Side-chain replacements in a minibinder against thymidylate kinase

The target is thymidylate kinase from a Nitrospinota bacterium.

Target sequence: MCVWNEGRKGGGVFIVIEGLDGAGKSTQADMLVERLKKSSFDAVKLKEPTNGRWGTEIRRIAEEGREHLSPDEEAELFIKDREEDSRLNIIPALSAGKIVVMDRYINSNAAYQGALGLEPEMIFKKNAGFPQPDAVFFLELTPEEGLRRVNQRGAANAGFEKIDYLKKVHDIFNGDAGGFKKMIRIDALKPPEKIAEIVWQNVAPLLKK

Starting binder, the first parent: NAALRAEVLRRLDNRAEALISMLFPGDDDPRERRRVEREYRRIRRRFARRVARMTPAELRALLRRQ

Predicted starting complex, target first:
């Protein structure tokens, strides 16, 4: 069993950063890890999907098409990836007393796969046995601004009609499912340094020295 | 038929966006993201040509599978 939520034995702290593409999640994760290390905490940055076996399979399916998998079958790949990540990376780090900063976690699955028609509460239920974060930050950005930022980097393909889908994802992140209500929401239009300070203000009380 | 074909392609695009967005959290591997997006566009073009040749019954069968 890979379940670990209440009573973390090693004293680690588990922080998650969520948001749409272009919101600055990786930047904020990097800034937080750097600040933790400068404050003499043992911090690691993780991301999901991982680069492990199941994350590699997810990449292969994205490249080769997935007309043969149901949405439920695709969602199971993320669960398998999370099981492996929890067992090999998250739980050992938390048990060793580390501060884990995760770039994208369960809430992304609930929002993105919810927008494909799966029920967000069922996704949260299926993931209830995995490590639960001490804090989840949501970098709030409109789908339009997120797409604009991604397009400025030259990464986006405007021919996908992404905006309607991303609006659904955004609406679900703002919905009433329990996991979304617990997020600490931060305006991603703020300068990165101000976002980082808000994150720190919420993380610092969770730390023990 | 045009409406059915458009809906089939829209659903494929939405599922691709979900996978690519979760694979690439947006900030830290733009070359790999672009590579995956290029491969998807190639596959999507091929699939669109197949869809263009499908009967309404075949299109409805695809939509039922989601």
């Amino acid at each position: 069993m890979c379940v670990w939520n209440e009573g973390r034995k090693g004293g680690g702290v588990f922080i998650v950063i969520e948001g749409l593409d272009g919101a600055g999640k990786s930047t904020q994760a990097d800034m937080l890890v750097e600040r933790l290390k400068k404050s003499s905490f043992d911090a690691v940055k993780l991301k999901e999907p991982t680069n492990g076996r199941w994350g590699t399979e997810i990449r292969r399916i994205a490249e080769e098409g997935r007309e043969h998998l149901s949405p439920d079958e695709e969602a199971e790949l993320f669960i398998k990836d999370r099981e492996e990540d929890s067992r090999l990376n998250i739980i050992p780090a938390l048990s060793a007393g580390k501060i884990v900063v995760m770039d994208r976690y369960i809430n992304s699955n609930a929002a993105y796969q919810g927008a494909l028609g799966l029920e967000p509460e069922m996704i949260f239920k299926k993931n209830a046995g995995f490590p639960q974060p001490d804090a989840v930050f949501f970098l709030e950005l409109t789908p339009e601004e997120g797409l604009r930022r991604v397009n400025q980097r030259g990464a986006a393909n405007a021919g996908f009609e992404k905006i309607d889908y991303l609006k659904k994802v955004h609406d679900i992140f703002n919905g009433d499912a329990g996991g979304f209500k617990k997020m600490i929401r931060i305006d991603a239009l703020k300068p990165p340094e101000k976002i980082a300070e808000i994150v720190w203000q919420n993380v610092a009380p969770l730390l023990k020295k | 038929n045009a409406a059915l074909r458009a809906e089939v392609l829209r659903r494929l695009d939405n599922r691709a966006e979900a996978l690519i967005s979760m694979l690439f959290p947006g900030d830290d591997d733009p070359r790999e993201r672009r590579r995956v997006e290029r491969e998807y566009r190639r596959i999507r073009r091929r699939f669109a040509r197949r869809v263009a040749r499908m009967t309404p019954a075949e299109l409805r069968a695809l939509l039922r599978r989601q």

All structures and binding effects here are computed estimates that await experimental confirmation.

1. The first mutant, p.Asp28Glu, lengthens an acid in binder helix 2 that hydrogen-bonds to target Ser26 and lies near the like charge of target Asp103. For this variant, we'd expect binding to be much stronger than the parent's. Glu28 rests against Ser26, still near Asp103, while binder Met22 gains contact with target Ser108. The extra reach may let the binder settle differently, though the contacts do not fully explain the gain. This mutant becomes the parent.

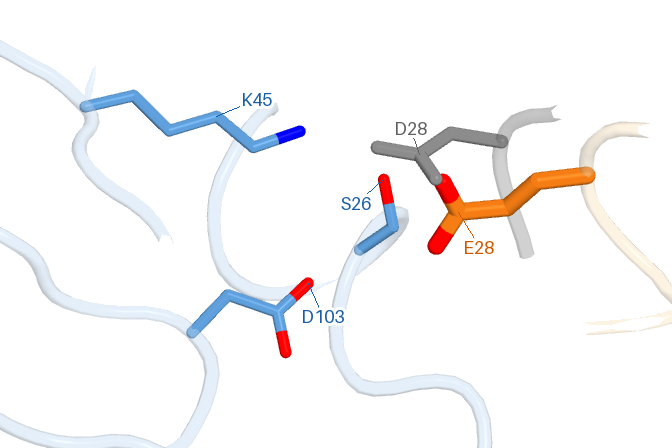
Binder p.Asp28Glu with target Ser26 and Asp103, showing the old side chain in gray, the new in orange and target residues in blue. The close-ups each come from a single predicted structure, whose polar contacts are dashed; the text follows the consensus of the predictions, so the two can differ.

2. In p.Asp13Lys/p.Pro25Ala/p.Glu32Gln, the outgoing aspartate and loop proline graze target Phe160 and Asp21, respectively, and the glutamate lies near target Glu63. When you put these replacements into the binder, predicted affinity falls sharply. No reliable bound arrangement emerges, so contacts cannot explain the loss. The parent stays.

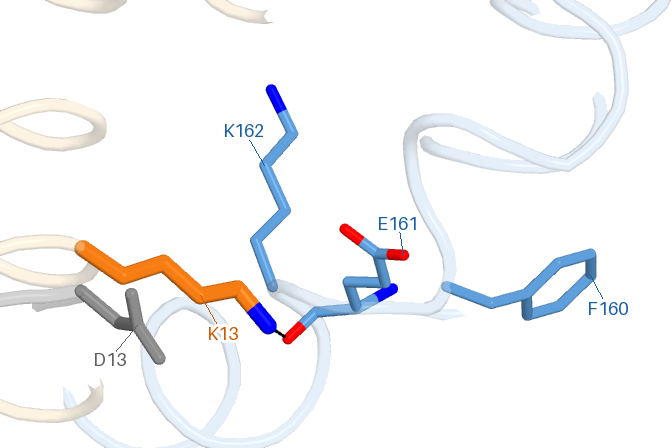
Binder p.Asp13Lys with target Phe160, Glu161 and Lys162.

3. The replacement p.Tyr40Asp exchanges a helix 2 ring lying against target Phe160 for a short acid. Engineered into the parent, it is predicted to loosen binding greatly. Asp40 forms a salt bridge with target Arg66, which apparently cannot make up for trading a large neutral side chain for a small charged one. Tyr40 stays.

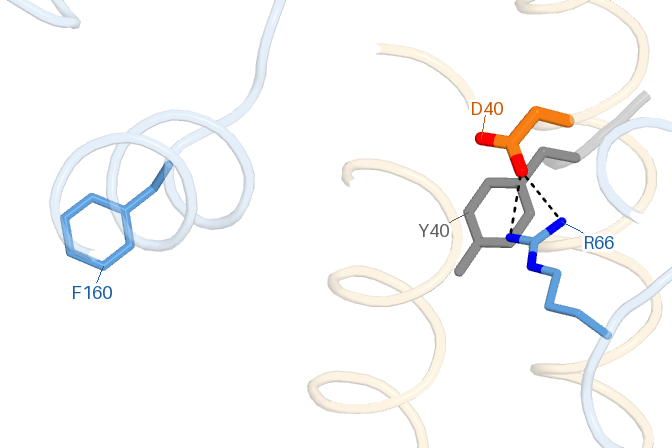
Binder p.Tyr40Asp with target Arg66 and Phe160.

4. Next, p.Leu19His changes a helix 1 residue nestled against target Ala62, Glu74 and Phe78. With histidine here, the design likely ranks far below the parent as a binder. His19 hydrogen-bonds to Glu74 but loses Phe78, suggesting that nonpolar packing is worth more here than a polar bond. Leu19 is kept.

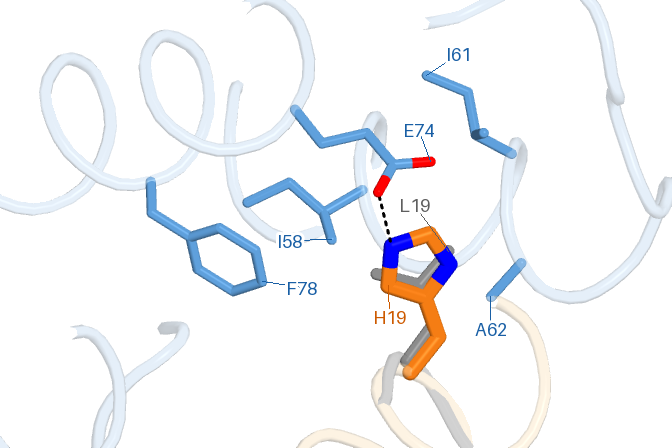
Binder p.Leu19His with target Ala62, Glu74 and Phe78.

5. The pair p.Asn14Asp/p.Glu37Met alters an asparagine touching target Tyr165 and a glutamate salt-bridged to target Lys162. In predicted standing, this set matches the parent. Asp14 keeps Tyr165 and takes over the bridge to Lys162, while Met37 meets target Phe160, so gains and losses may cancel. Neither replacement is carried forward.

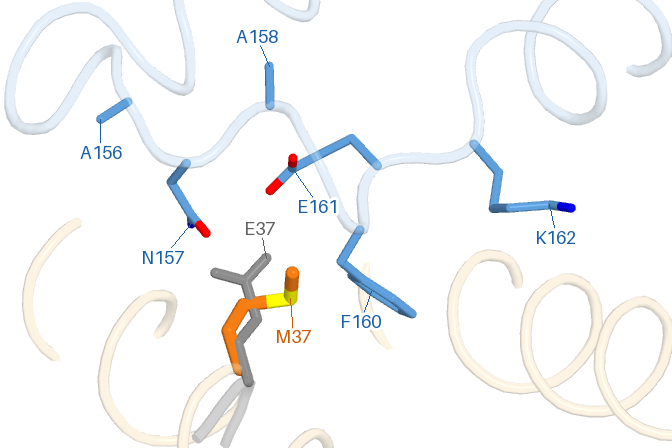
Binder p.Glu37Met with target Phe160 and Lys162.

6. In p.Glu17Leu/p.Gln66Met, the helix 1 glutamate starts against target Lys162, Tyr165 and Leu166, and the terminal glutamine brushes target Glu67 and Pro71. Binding after these replacements is predicted to be stronger. Leu17 keeps the same neighbors, and Met66 only skims Pro71. Leucine plausibly suits this largely nonpolar patch better than an acid, although neither change is tested alone. Both enter the parent.

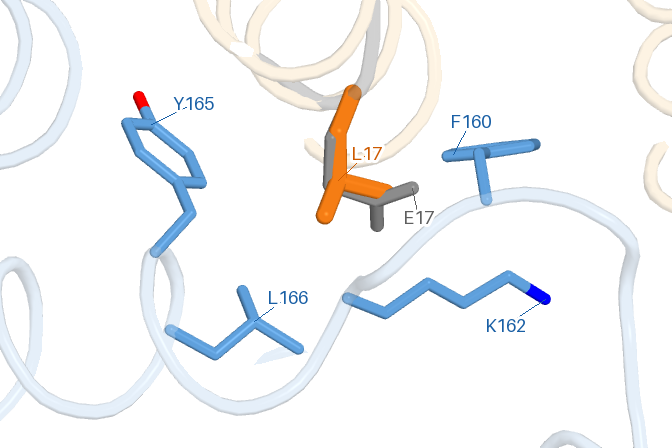
Binder p.Glu17Leu with target Lys162, Tyr165 and Leu166.

7. The mutant p.Arg34His replaces a helix 2 arginine in marginal contact with target Arg153. We'd expect its binding to be on par with the parent's. His34 hydrogen-bonds to the backbone of target Val150 and touches target Ala155, but binder Arg41 loses its bond to the backbone of target Ala158, perhaps an even trade. The parent stays.

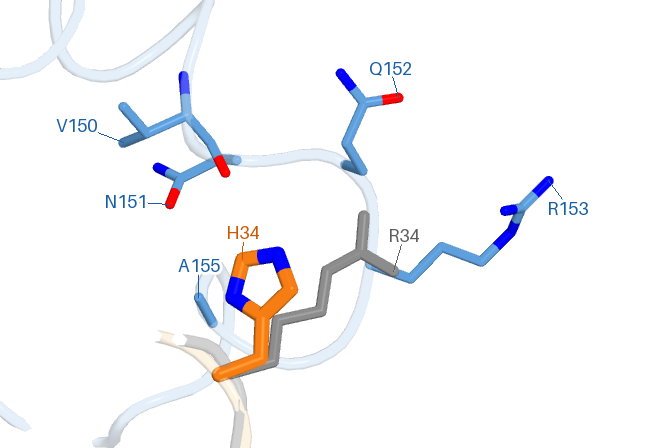
Binder p.Arg34His with target Val150, Arg153 and Ala155.

8. The pair p.Asp27Leu/p.Arg44Leu changes two helix 2 residues: the aspartate hydrogen-bonds to the backbone of target Gly24 and Lys25, and the arginine grazes target Gly159 and Phe160. When you put both leucines in, computed affinity drops steeply. The binder has no dependable placement. Leucine's inability to make the aspartate's bonds may contribute, but the two changes cannot be separated. Both are dropped.

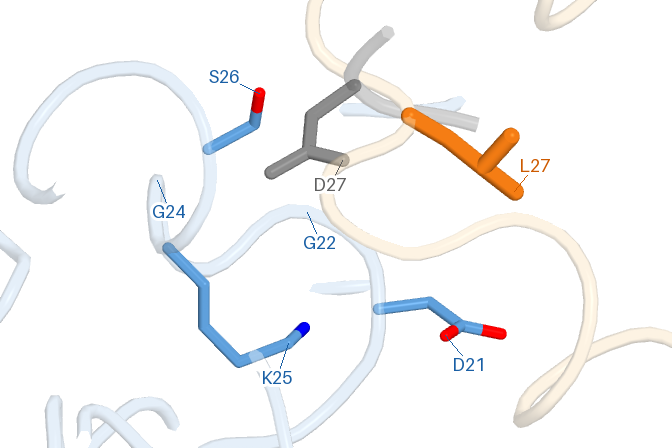
Binder p.Asp27Leu with target Gly24 and Lys25.

9. In p.Pro25Gly/p.Glu39Lys, the proline lightly contacts target residues including Asp21, Gly22 and Arg104, and the glutamate brushes target Glu63. Built into the parent, the pair is predicted to preserve binding. Gly25 makes a backbone-to-backbone hydrogen bond with Gly22, and Lys39 forms a salt bridge with Glu63. Binder Glu28 loses target Ser26, possibly offsetting these gains. The parent is unchanged.

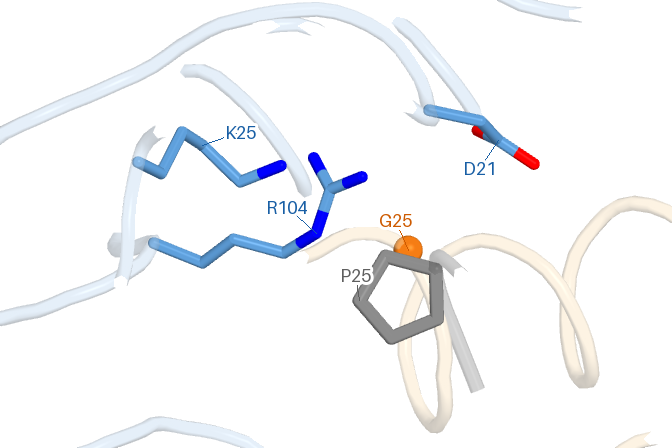
Binder p.Pro25Gly with target Asp21, Lys25 and Arg104.

10. The mutant p.Phe24Tyr/p.Tyr40Gln changes rings that rest on target Arg59 and Phe160, respectively. With these replacements, the design likely ranks alongside the parent as a binder. Tyr24 keeps Arg59 and adds a hydrogen bond to target Glu63, while Gln40 gives up Phe160. Either the new bond compensates, or perhaps position 40 accepts a neutral amide more readily than aspartate. The pair is set aside.

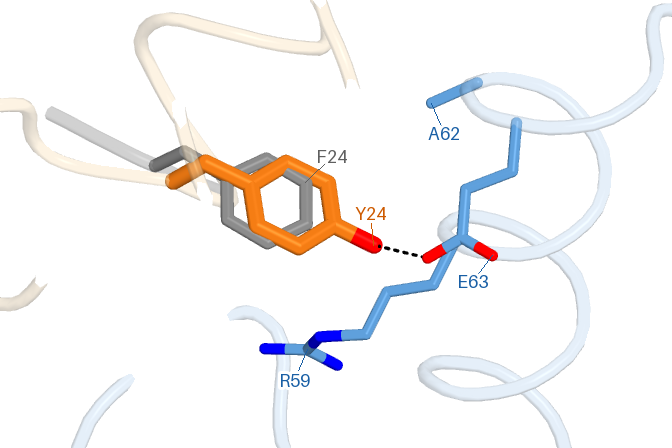
Binder p.Phe24Tyr with target Arg59 and Glu63.

11. In p.Asp27Pro/p.Glu39Ala/p.Met66Gln, the aspartate bonds to the target backbone at Gly24 and Lys25, while the other two residues skim target Glu63 and Pro71, respectively. In predicted standing, this set underperforms the parent. Pro27 only grazes target Arg149, Ala39 rests on Glu63, and Gln66 remains peripheral. Losing the backbone bonds, along with binder Glu28's hold on target Ser26, is a plausible cause. None is kept.

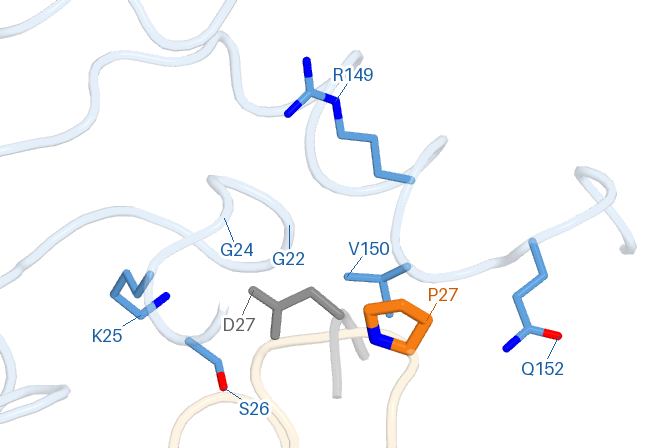
Binder p.Asp27Pro with target Gly24, Lys25 and Arg149.

12. The set p.Pro25His/p.Glu28Val/p.Arg65Val replaces the proline beside target Asp21 and Arg104, the glutamate bonded to target Ser26, and a helix 3 arginine skirting target His68 through Pro71. Modelled binding afterward is much weaker. His25 hydrogen-bonds to target Asp103 and the backbone of target Glu48, Val65 stays marginal, and Val28 finds no lasting partner. Losing the glutamate may matter, though any of the three could contribute. The parent stays.

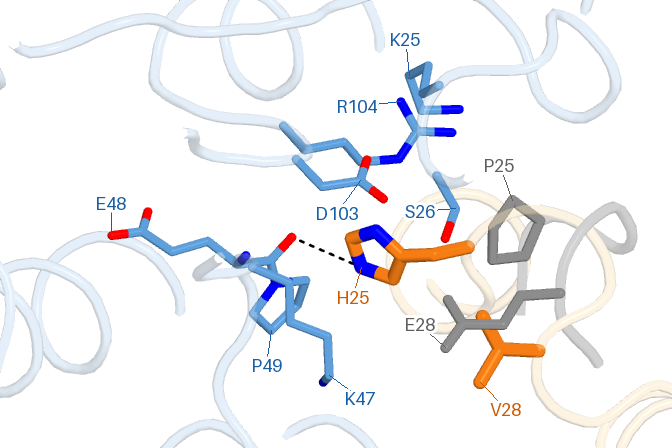
Binder p.Pro25His/p.Glu28Val with target Ser26, Glu48, Asp103 and Arg104.

13. In p.Phe24Tyr/p.Pro25Gly/p.Pro30Ala, the phenylalanine leans on target Arg59, the first proline brushes target Asp21 and Gly22, and the second has no stable target contact. For this variant, we'd expect stronger binding than the parent's. The new residues touch the target only lightly, but binder Glu28 and Asp29 both gain salt bridges to target Lys47. Removing two rigid prolines may let this stretch reposition its acids. All three replacements enter the parent.

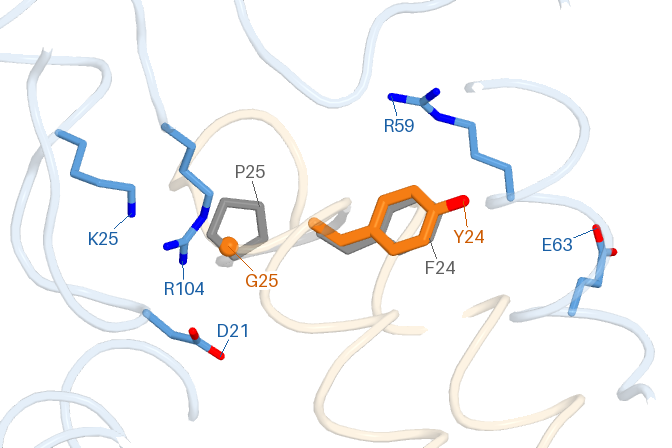
Binder p.Phe24Tyr/p.Pro25Gly with target Asp21, Arg59 and Glu63.

14. The pair p.Leu17Glu/p.Glu28Leu changes a leucine set against target Phe160, Lys162, Tyr165 and Leu166, and a glutamate bonded to target Ser26 and Lys47. When you make both replacements, predicted affinity falls a long way. Glu17 forms a salt bridge with Lys162 but loses Phe160 and Leu166 and lies near the like charge of target Asp21. Leu28 holds no steady contact. Each site probably receives less suitable chemistry, and the pair is dropped.

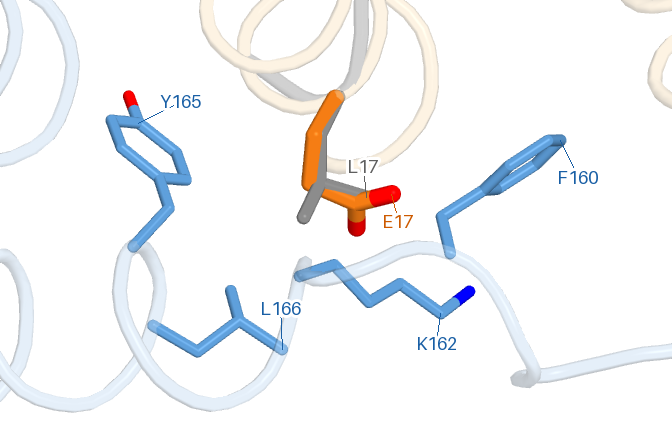
Binder p.Leu17Glu with target Phe160, Lys162, Tyr165 and Leu166.

15. On its own, p.Asn14Asp adds a charge to the helix 1 residue resting on target Tyr165. Engineered into the parent, it is expected to leave binding about the same. Asp14 keeps that contact, suggesting that a similar shape suffices here. The parent is retained.

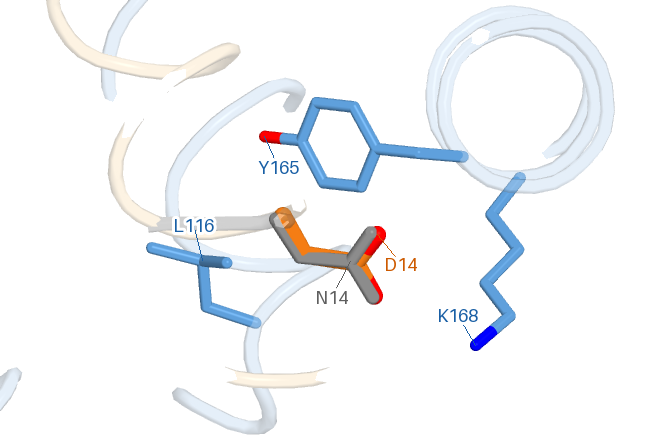
Binder p.Asn14Asp with target Leu116, Tyr165 and Lys168.

The best design overall is mutant 13, which carries p.Glu17Leu/p.Phe24Tyr/p.Pro25Gly/p.Asp28Glu/p.Pro30Ala/p.Gln66Met. It has a confidently modelled interface and is predicted to bind far better than the starting design.

Final sequence: NAALRAEVLRRLDNRALALISMLYGGDEDARERRRVEREYRRIRRRFARRVARMTPAELRALLRRM

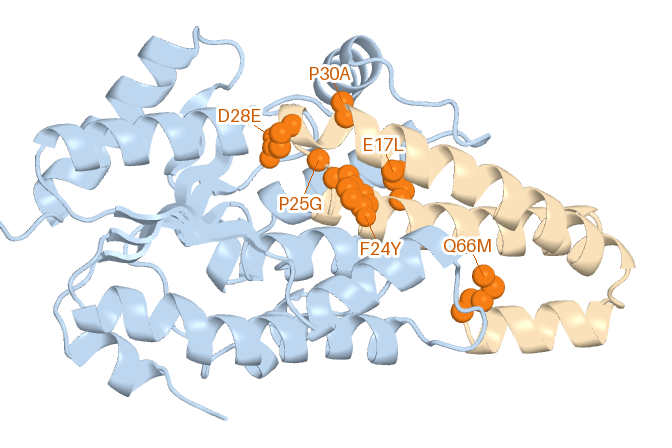
The final complex, with the target in pale blue, the binder in pale orange and side chains that differ from the start as orange spheres.

For this target, the predictions favor a nonpolar face on binder helix 1: Leu17 against target Phe160, Tyr165 and Leu166, and Leu19 against target Phe78. Binder Met22 and Leu23 extend that face, and binder Arg15 pairs with target Glu74, though these three are never varied.

Early in binder helix 2, the predictions favor acids: glutamate at 28, reaching target Ser26 and Lys47, and probably aspartate at 27, which ends up paired with target Arg153. Binder Tyr24, Gly25 and Ala30 are favored as a group, while position 14 accepts asparagine or aspartate. The predictions argue against histidine at 19, aspartate at 40 and, from combined replacements only, an acid at 17 or nonpolar residues at 27 and 28. A new salt bridge or hydrogen bond is no assurance of better predicted binding when it displaces existing contacts.